Student: The target is the DUF4326 domain-containing protein from a marine sediment metagenome, and the binder is an antibody Fv. No lab measurement stands behind anything here: the structures and every effect on binding are computed. Residues are numbered straight along each chain shown.

Target sequence: MEKVVNIGIVNGIRPYYDIYIGRGLYYPNARFSQSKWHNPFRVKKFGLKKALELYEKHIRNNVRLWNALHELKNKVLGCWCKPEPCHGDILIKLLKEKSEN
Starting Fv: VH: EVQLVESGGGLVQPGGSLRLSCAASGYTSKIIGSNWVRQAPGKGLEWVGWIDVRTGEPTYAADFKRRFTFSLDTSKSTAYLQMNSLRAEDTAVYYCAKNFRSDDYSNDLLEVWGQGTLVTVSS VL: DIQMTQSPSSLSASVGDRVTITCSASQDINEEVNWYQQKPGKAPKVLIYFADDLESGVPSRFSGSGSGTDFTLTISSLQPEDFATYYCQQNLMFPKTFGQGTKVEIK

Predicted complex (target, then binder):
């Protein structure tokens, strides 16, 4: 099933993930291009609760992103935020909602 | 409120070693990263690297990778910088700086800084 | 690595002046720039993050702008407490890199 994982290296190994959902970030030996799923609403600016509310509206109101949610089905979503709640949790919620009709 | 106190600086001979500490106090539960930034006398700021406090993953600037090691003692809310094979060009004030909140991006803004600890490397 | 180039390296200004400091990145960094103020003998302090967002408690005379490779810090009316060194810092790519600094001095 779909889940969100923190992809920071543990014991020299980056955890497995299928789809990166974060902002652009470039390590010396790894490149993370900005995901279309990144959260444009900064937690520092809005607070966690409000940032996630705005992110949910962002996905619902963007026809291309809403129609792309199926791409996340059965995928491990990679981010930097776990174990904190994050926008990946919103994506899983919306995917389940869409699948239930 | 979070405060950071660096310690462990001092005078050391070339080739020597030092361990710097960065102790955090106050509301520390939202700290997600511990960074080290140095400043040579009369010079600008240079990022040394950071350690993700949630995963323990360090990332170093290339020039420090072989000689410097980051570690954490989460029970003491303290980050460490072990410096080995020190050279004269390592003379600097060493700051620790921390990011407090996740924005979905783990290497955010350096929000809180300590006052720094001076490392002098000379014969 | 991304090089950040600040201009000017120093400037002299009077209280009340409008001051503009620029920072150029060696490649496109979107809006991933932060600005710090440092007074002698003190640690740096955050002024602006994400190119144009003002840190809490920072006076509204400070503003940031820019995207891509060219960024600007503006002080609309310089005050006595603003004489300091200012640094930009890119936050897109490791290693994180700073500009060389801009010292703002009393004329």
């Amino acid at each position: 099933m779909e889940k969100v994982v923190n992809i920071g290296i543990v014991n020299g190994i980056r955890p497995y993930y299928d789809i990166y959902i974060g902002r652009g970030l470039y390590y010396p030996n790894a490149r993370f291009s900005q995901s279309k799923w990144h959260n444009p609403f900064r937690v520092k600016k809005f607070g966690l609760k409000k940032a996630l509310e705005l992110y949910e509206k962002h996905i619902r109101n963007n026809v291309r992103l809403w129609n792309a949610l199926h791409e996340l089905k059965n995928k491990v979503l990679g981010c930097w935020c776990k174990p904190e709640p994050c926008h990946g949790d919103i994506l899983i919620k919306l995917l389940k909602e869409k699948s239930e009709n | 409120e979070v405060q950071l106190v660096e310690s462990g600086g001092g005078l050391v001979q070339p080739g020597g070693s030092l361990r710097l500490s960065c102790a955090a106090s106050g509301y520390t539960s939202k700290i997600i990263g511990s960074n080290w930034v140095r400043q040579a006398p009369g010079k600008g700021l240079e990022w040394v690297g950071w350690i993700d406090v949630r995963t323990g993953e360090p990332t170093y600037a290339a020039d420090f990778k072989r000689r410097f090691t980051f570690s954490l003692d989460t029970s003491k809310s303290t980050a460490y910088l072990q410096m080995n094979s020190l050279r004269a060009e390592d003379t600097a004030v060493y700051y620790c700086a921390k990011n407090f909140r996740s924005d979905d991006y783990s290497n955010d803004l350096l929000e809180v800084w300590g006052q720094g600890t001076l490392v002098t490397v000379s014969s | 690595d991304i090089q950040m180039t600040q201009s000017p390296s120093s400037l002299s200004a009077s209280v009340g002046d409008r001051v503009t400091i620029t920072c150029s990145a060696s490649q496109d960094i979107n809006e991933e720039v932060n600005w710090y103020q440092q007074k002698p003998g003190k640690a740096p302090k955050v002024l602006i993050y994400f190119a144009d967002d003002l840190e809490s408690g920072v006076p509204s005379r400070f503003s940031g702008s820019g995207s891509g490779t060219d960024f600007t810090l503006t002080i609309s009316s310089l005050q006595p407490e603003d004489f300091a060194t200012y640094y930009c810092q890119q936050n897109l790519m490791f290693p994180k890199t700073f500009g060389q600094g801009t010292k703002v001095e009393i004329k």

The first trial makes four replacements: VH Arg54 to Ser and Thr59 to Gly in CDR-H2, VH Leu109 to Arg in CDR-H3, and VL Leu92 to Val in CDR-L3. What happens?

Tutor: The variant is expected to be a weaker binder, so the parent stays. In the parent, VH Thr59 rests on target Pro28, VH Leu109 covers target Lys44, and VL Leu92 sits against target Gly24 and Tyr26 while its backbone hydrogen-bonds with Tyr26's. VH Arg54 makes only slight contact. The variant's predicted pose is too uncertain to read new contacts. An arginine facing Lys44 could repel it, like charge against like, but four changes together leave the blame unassigned.

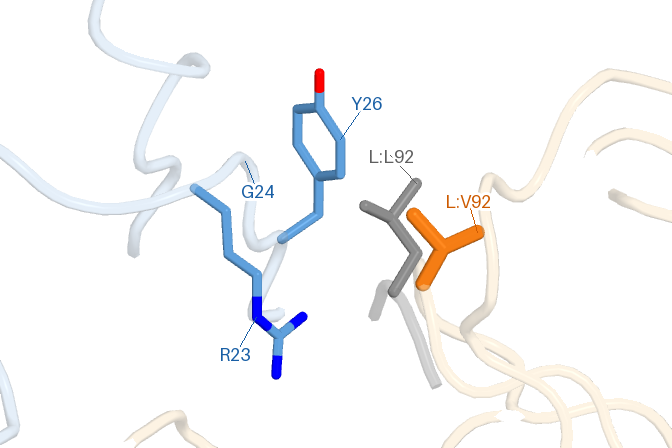
VL Leu92 to Val, with the old side chain gray, the new one orange, and target Arg23, Gly24 and Tyr26 blue. The close-ups each come from a single predicted structure, whose polar contacts are dashed; the description keeps to bonds found in a majority of the models.

Student: Next, a single replacement in CDR-H3: VH Asp103 to Gly. Does losing the whole side chain matter?

Tutor: Computed binding stays about level, and the parent is kept. Asp103 lies against target Arg42 and Val43, and its side chain hydrogen-bonds to the backbone of Val43 and Lys44. Gly103 has no side chain to do this and only grazes Val43 and Cys81. The aspartate's contacts therefore seem to contribute little overall.

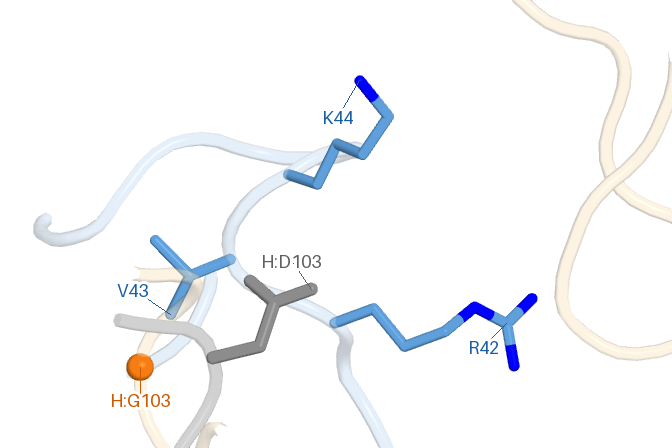
VH Asp103 to Gly, beside target Arg42, Val43 and Lys44.

Student: Now CDR-L2, where VL Phe50 to Leu swaps an aromatic ring for a smaller greasy side chain. Which does the target prefer?

Tutor: The leucine: computed binding goes up, and this becomes the parent. Phe50 contacts target Arg42 alone, whereas Leu50 touches both Arg23 and Arg42. That wider contact is a likely reason for the gain, since this is the only replacement.

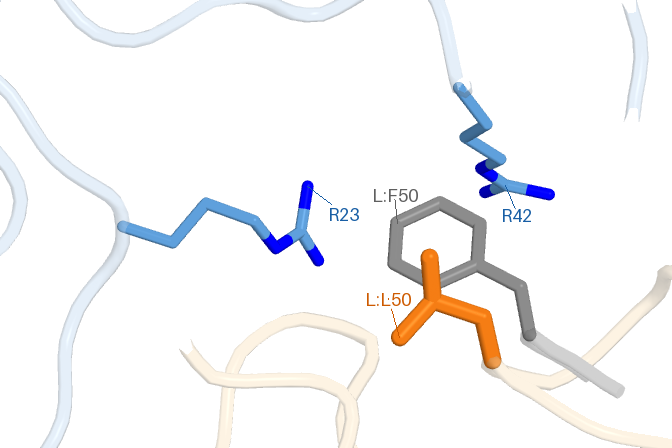
VL Phe50 to Leu, beside target Arg23 and Arg42.

Student: Three replacements come next: VH Ser102 to Asp and Asp103 to Pro in CDR-H3, with VL Met93 to Gly in CDR-L3. How does the set fare?

Tutor: It is expected to be a stronger binder than the parent, and all three are carried forward. Ser102 has no steady contact; Asp102 lightly meets target Arg42 and Val43. Asp103 gives up its hydrogen bonds to the backbone of Val43 and Lys44, while Pro103 settles on Val43 and Cys86 and forms a backbone-to-backbone hydrogen bond with Cys81. Met93 covers target Tyr26, which Gly93 hardly reaches. Elsewhere, VH Glu111 gains contact with Lys44 and VL Phe94 with Leu25. An acid near Arg42 makes sense on charge, but the trial cannot say which replacement helps.

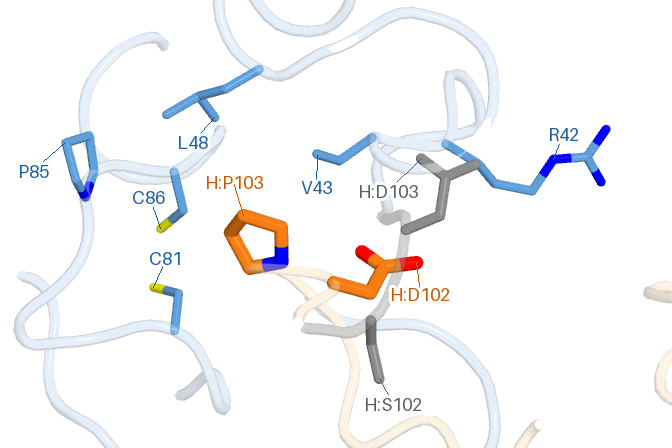
VH Ser102 to Asp and Asp103 to Pro, the old binder laid onto the new pose, with target Arg42, Val43, Leu48, Cys81, Pro85 and Cys86.

Student: In CDR-L1, VL Glu32 to Asn keeps a polar side chain but removes its charge. Is that enough?

Tutor: Not here: computed binding goes down, and the parent keeps Glu32. The glutamate forms a salt bridge with target Arg23; the asparagine manages a hydrogen bond to the same residue. Losing the charge pairing probably costs something. Contacts also disappear elsewhere, including a salt bridge between VH Arg101 and target Glu84 and the backbone hydrogen bond between VH Pro103 and Cys81.

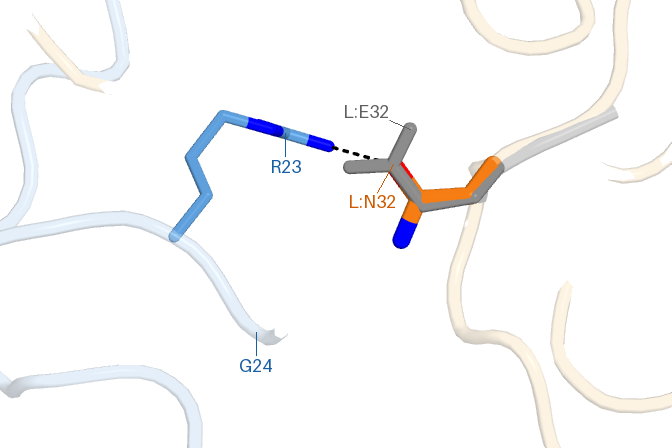
VL Glu32 to Asn, beside target Arg23 and Gly24.

Student: Next is a pair: VH Asp108 to Asn in CDR-H3 and VL Asn30 to Tyr in CDR-L1. What do they do together?

Tutor: Together they are expected to make a stronger binder, and both enter the parent. VL Asn30 just grazes target Gln34. Tyr30 lies over Gly24 and Gln34, and its side chain hydrogen-bonds to Gln34's backbone. VH residue 108 has no steady target contact either before or after. The larger aromatic surface at VL 30 is the likelier source of the gain, though the pair is never separated. VL Asp52 and Asp53 also gain contact with Arg42, while VH Glu57 loses Ile9.

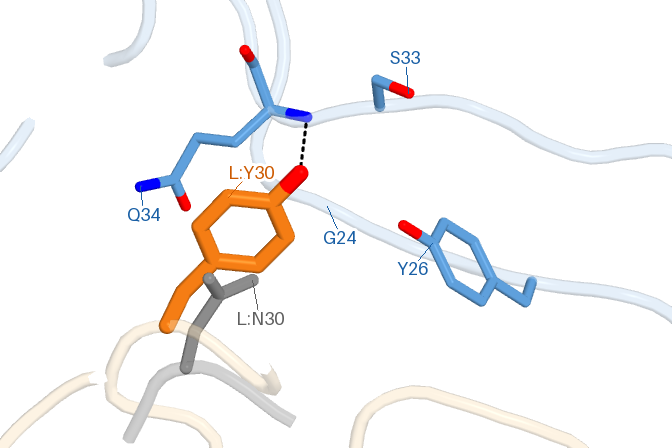
VL Asn30 to Tyr, beside target Gly24, Tyr26, Ser33 and Gln34.

Student: VH Asp104 to Glu, in CDR-H3, keeps the charge and lengthens the side chain. Does the extra reach pay?

Tutor: Computed binding barely moves, so the parent stays. Asp104 sits against target Val43. Glu104 instead reaches Asn39 and His87, hydrogen-bonding to both. The contacts do not explain why these additions bring no benefit.

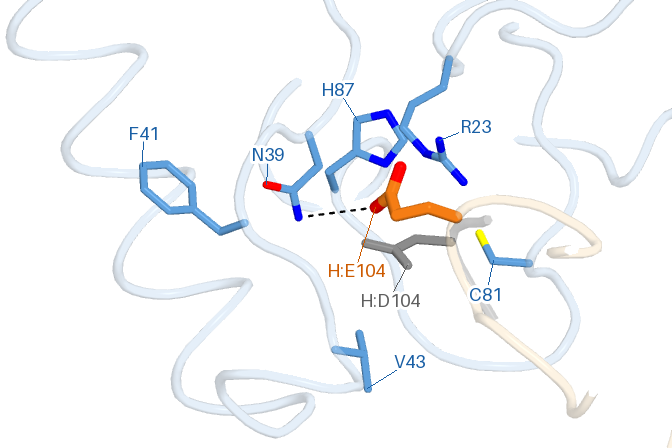
VH Asp104 to Glu, beside target Arg23, Asn39, Phe41, Val43, Cys81 and His87.

Student: Four VL replacements follow: Tyr30 to Thr in CDR-L1, Tyr49 to Phe in the framework, and Leu92 to Phe and Phe94 to Ser in CDR-L3. How does the interface take that?

Tutor: Badly: the variant is expected to be a far weaker binder, and the parent is unchanged. In the parent, Tyr30 engages Gly24 and Gln34, Tyr49 covers Lys44, Leu92 touches Gly24, Leu25 and Tyr26, and Phe94 lies on Tyr27 and Pro28. Leu92 and Phe94 both share backbone hydrogen bonds with Tyr26. The variant's pose is not dependable enough to show what replaces them. Small, polar Thr30 and Ser94 offer less greasy surface, a plausible part of the loss, but no single culprit emerges.

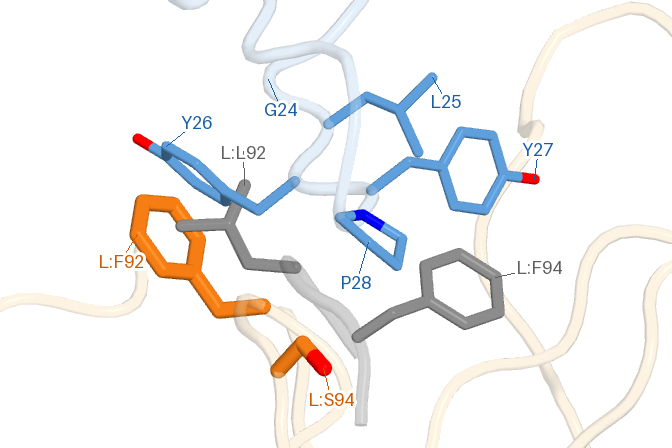
VL Leu92 to Phe and Phe94 to Ser, beside target Gly24, Leu25, Tyr26, Tyr27 and Pro28.

Student: VL Tyr49 comes up again, now alone: Tyr49 to Glu. What does an acid do there?

Tutor: It is expected to give a stronger binder, and Glu49 joins the parent. Tyr49 only lies against target Lys44, while Glu49 forms salt bridges with both Arg42 and Lys44. A negative charge between two positive ones is the probable reason. The gain comes despite lost contacts nearby, including VL Asp52's salt bridge with Arg42.

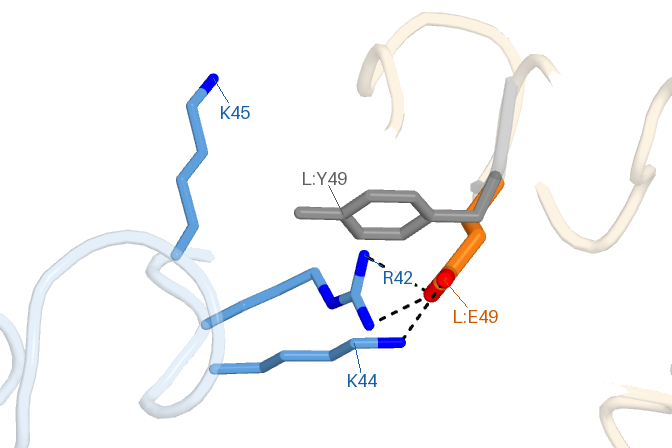
VL Tyr49 to Glu, beside target Arg42, Lys44 and Lys45.

Student: In CDR-H3, VH Leu109 to Ala trims a side chain near Lys44. Is that a loss of useful surface?

Tutor: Apparently not, because computed binding goes up and Ala109 is carried forward. By this stage Leu109 makes only slight contact with target Lys44, and Ala109 makes none. Meanwhile VH Asn108 gains a hydrogen bond to Arg42, and VL Leu50 regains contact with Arg23. The smaller side chain may leave its neighbours more room.

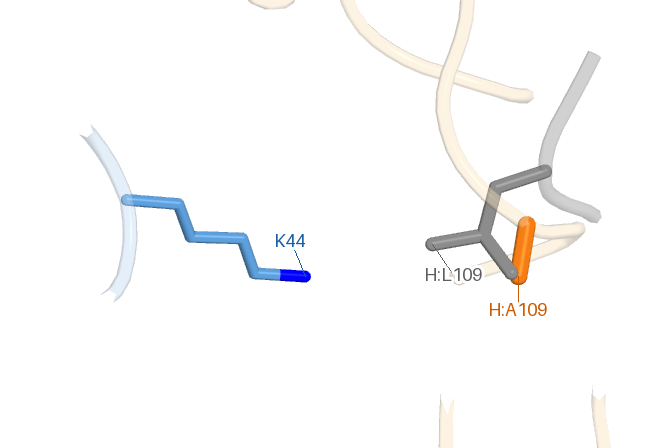
VH Leu109 to Ala, beside target Lys44.

Student: VL Glu32 to Asn returns, alone again but on the newer parent. Does the changed setting alter the result?

Tutor: Yes. This time computed binding is about equal, though the parent still keeps Glu32. The salt bridge with target Arg23 again disappears, and Asn32 merely grazes Gly24. VL Phe94 loses its backbone hydrogen bond with Tyr26, while VH Pro103 gains contact with Cys81. The contacts do not settle why the lost charge costs less here.

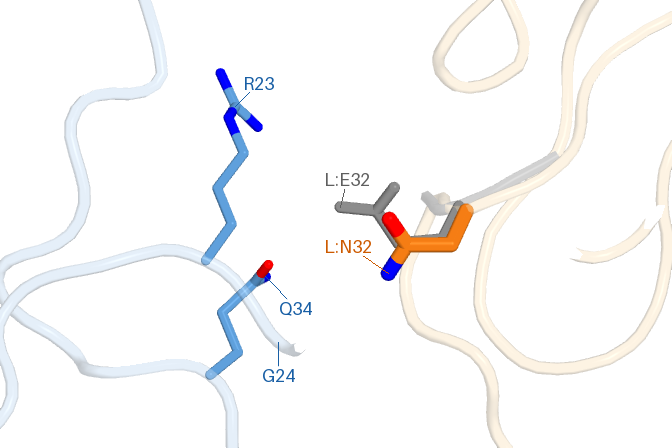
VL Glu32 to Asn on the newer parent, beside target Arg23, Gly24 and Gln34.

Student: A bulkier set now: VH Asp102 to Trp in CDR-H3, plus VL Leu92 to Trp, Gly93 to Tyr and Phe94 to Ile in CDR-L3. Can the site take them?

Tutor: The prediction says no: this is expected to be a far weaker binder, and the parent stays. Asp102 now has a salt bridge with target Arg42, which tryptophan cannot form. Leu92 and Phe94 hold the stretch from Gly24 to Pro28, and Gly93 lightly meets Tyr26. The new pose is too doubtful to interpret. Lost charge and added bulk are both plausible causes, but the set does not separate them.

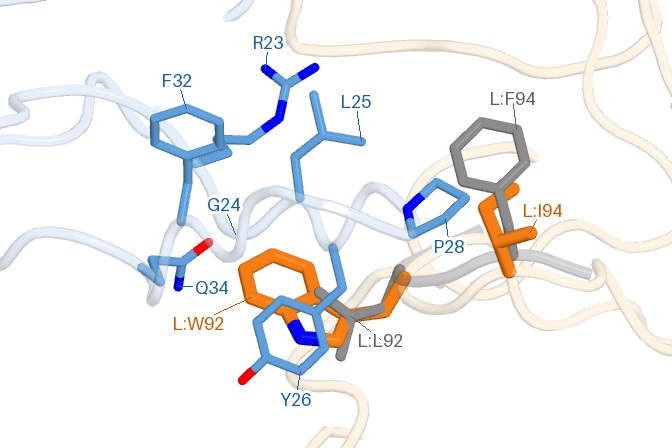
VL Leu92 to Trp and Phe94 to Ile, the variant laid onto the earlier design's pose, with target Arg23, Gly24, Leu25, Tyr26, Pro28, Phe32 and Gln34.

Student: Another set of four: VH Arg54 to Lys in CDR-H2, VH Ser106 to Gly and Asn107 to Ile in CDR-H3, and VL Glu32 to Asn once more. Where does it land?

Tutor: Computed binding goes up, and all four enter the parent. Ile107 gains contact with target Leu25 and Tyr27, where Asn107 had none. Ser106 rests on Trp80; Gly106 only grazes it and Leu25. Asn32 swaps the salt bridge with Arg23 for a side-chain hydrogen bond to Gly24's backbone. Residue 54 stays out of contact. VH Trp50 also reaches Tyr27, and Thr55 reaches Ile9. Greasy Ile107 meeting greasy surface is a reasonable explanation, but the credit remains shared.

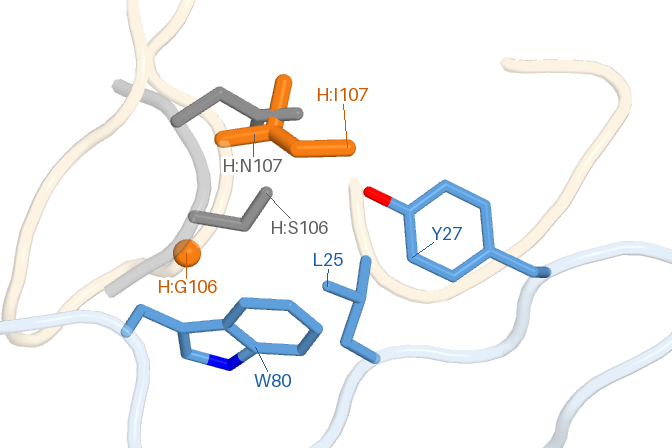
VH Ser106 to Gly and Asn107 to Ile, beside target Leu25, Tyr27 and Trp80.

Student: Next come VH Asp52 to Ile and Thr55 to Tyr in CDR-H2, VH Pro103 to Ala in CDR-H3, and VL Glu49 to Gly in the framework. What is the verdict?

Tutor: The variant is expected to be a weaker binder, so the parent holds. Gly49 loses the salt bridges with target Arg42 and Lys44, a likely cost given what Glu49 brought when added alone. Tyr55 no longer touches Ile9, Ala103 moves from Cys81 to Val43, and residue 52 grazes Tyr27 either way. VH Trp50 and Thr59 lose their contacts too, so the blame cannot be pinned on one change.

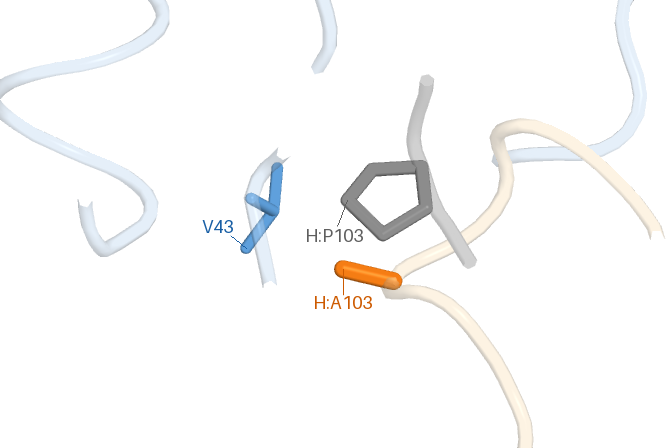
VH Pro103 to Ala, the old binder laid onto the new pose, with target Val43.

Student: This trial combines VH Asp102 to Glu, Asp104 to Trp and Asn108 to His in CDR-H3 with VL Leu92 to Ile in CDR-L3. Does more surface help?

Tutor: Computed binding goes down, and the parent remains. Glu102 keeps the salt bridge with target Arg42, and Ile92 keeps Leu92's contacts. Trp104 spreads widely, from Asn39 and Val43 to Leu52 and His87, but gives up Asp104's contact with Arg42. His108 trades a hydrogen bond to Arg42 for contact with Lys44. VH Trp50, Thr55 and Ile107 lose contacts with Tyr27, Ile9 and Leu25. Tryptophan's bulk may disturb the rest of VH, though the set leaves that open.

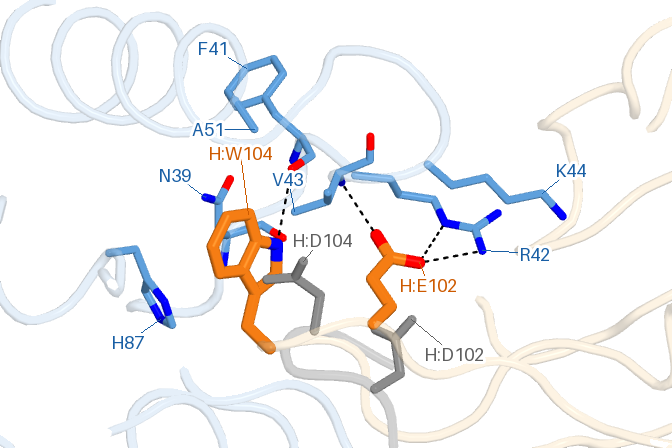
VH Asp102 to Glu and Asp104 to Trp, beside target Asn39, Phe41, Arg42, Val43, Lys44, Ala51 and His87.

Student: VL Asn32 to Tyr stands alone, in CDR-L1. Could an aromatic ring help here as well?

Tutor: It is expected to be a far weaker binder, and the parent keeps Asn32. Locally, Tyr32 looks richer: it touches target Arg23, Gly24 and Gln34, keeps the hydrogen bond to Gly24's backbone and adds one to Gln34. Yet VH Trp50 loses Tyr27 and Thr55 loses Ile9. The larger side chain may disturb that distant edge, but the contacts do not fully explain so large a drop.

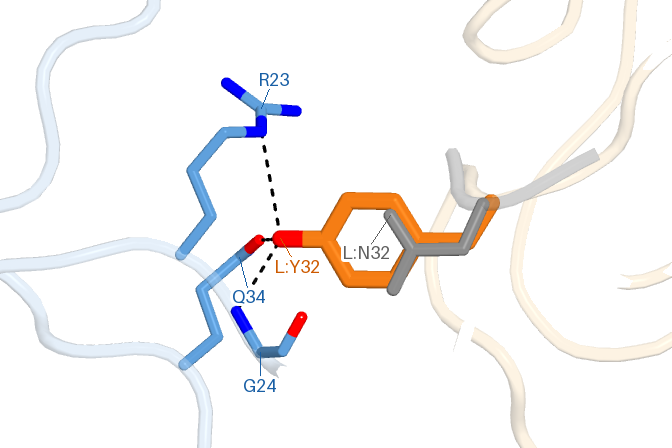
VL Asn32 to Tyr, beside target Arg23, Gly24 and Gln34.

Student: Now VH Asp102 to Gln in CDR-H3, with VL Leu50 to Val in CDR-L2 and Leu92 to Val in CDR-L3. Are these milder swaps tolerated?

Tutor: Not as a set: computed binding goes down, and the parent stays. Gln102 is neutral, so the salt bridge with target Arg42 goes, which probably hurts. Val50 keeps Arg42 but loses Arg23; Val92 keeps Tyr26 and the backbone hydrogen bond but loses Gly24. VH Trp50 and Thr55 also lose their contacts. The individual shares are unknown.

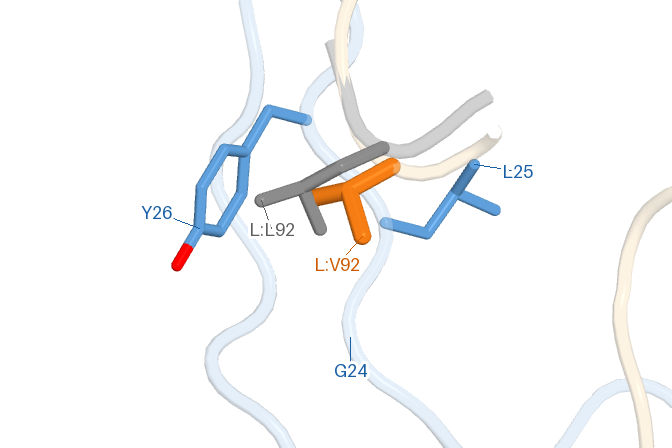
VL Leu92 to Val, beside target Gly24, Leu25 and Tyr26.

Student: And VH Glu57 to Tyr in CDR-H2, VH Pro103 to Leu and Asp104 to Gln in CDR-H3, with VL Leu50 to Glu in CDR-L2?

Tutor: This too is expected to be a weaker binder, leaving the parent in place. Leu103 gains contact with target Val43, Leu48 and Glu84, and Glu50 adds a salt bridge with Arg23. Against that, Gln104 leaves Arg42 and the backbone of Val43 for Asn39, and VH Thr55 loses Ile9. Tyr57 barely meets Asn29. Removing Asp104's charge near Arg42 may contribute, but the combination hides each effect.

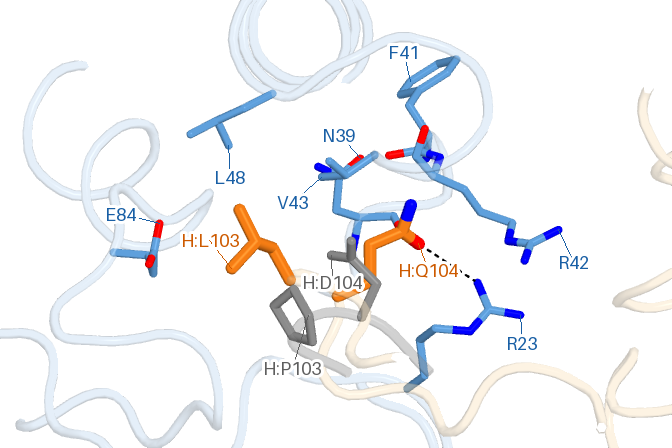
VH Pro103 to Leu and Asp104 to Gln, beside target Arg23, Asn39, Phe41, Arg42, Val43, Leu48 and Glu84.

Student: Which design finishes best, and what does this target want from a binder?

Tutor: The best is the parent set by the trial that brought in VH Ile107 and VL Asn32. It is predicted to bind far more strongly than the start.

Final Fv: VH: EVQLVESGGGLVQPGGSLRLSCAASGYTSKIIGSNWVRQAPGKGLEWVGWIDVKTGEPTYAADFKRRFTFSLDTSKSTAYLQMNSLRAEDTAVYYCAKNFRDPDYGINALEVWGQGTLVTVSS VL: DIQMTQSPSSLSASVGDRVTITCSASQDIYENVNWYQQKPGKAPKVLIELADDLESGVPSRFSGSGSGTDFTLTISSLQPEDFATYYCQQNLGFPKTFGQGTKVEIK

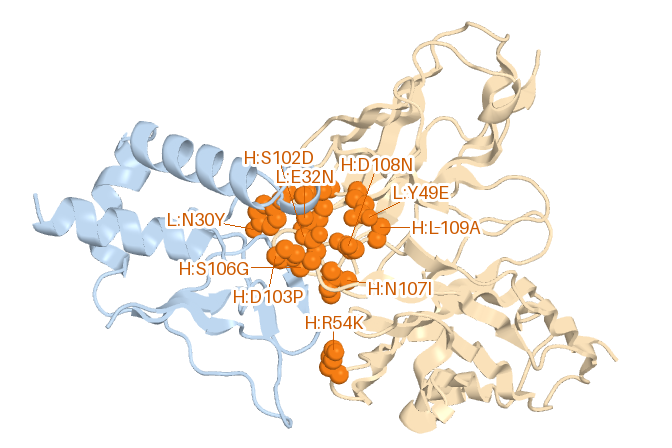
The whole final complex, target pale blue and binder pale orange, with side chains that differ from the start as orange spheres.

Above all, the predictions favor acids facing the target's basic patch. VL Glu49 has the clearest support, pairing with Arg42 and Lys44; VH Asp102 pairs with Arg42, and VL Asp53 and Glu55 extend the pattern. At VL 50, leucine is favored over phenylalanine, while valine and glutamate appear only in weaker sets.

The stretch from Gly24 to Pro28 seems to want fitted, mostly greasy contact from VL Leu92 and Phe94, with VH Ile107 on Leu25 and Tyr27. Every set that alters Leu92 is predicted weaker, but it is never tested alone. VL Tyr30 looks useful over Gly24 and Gln34, again without isolated proof.

At VL 32, the predictions favor avoiding tyrosine; the choice between glutamate and asparagine depends on the surrounding design. At VH 109, small alanine is favored over leucine. VH 103 accepts aspartate or glycine about equally, and proline arrives in a stronger set. At VH 104, aspartate and glutamate come out level, while tryptophan and glutamine appear only in weaker sets. The broader caution is that new local contacts do not guarantee stronger predicted binding, especially when contacts elsewhere are lost.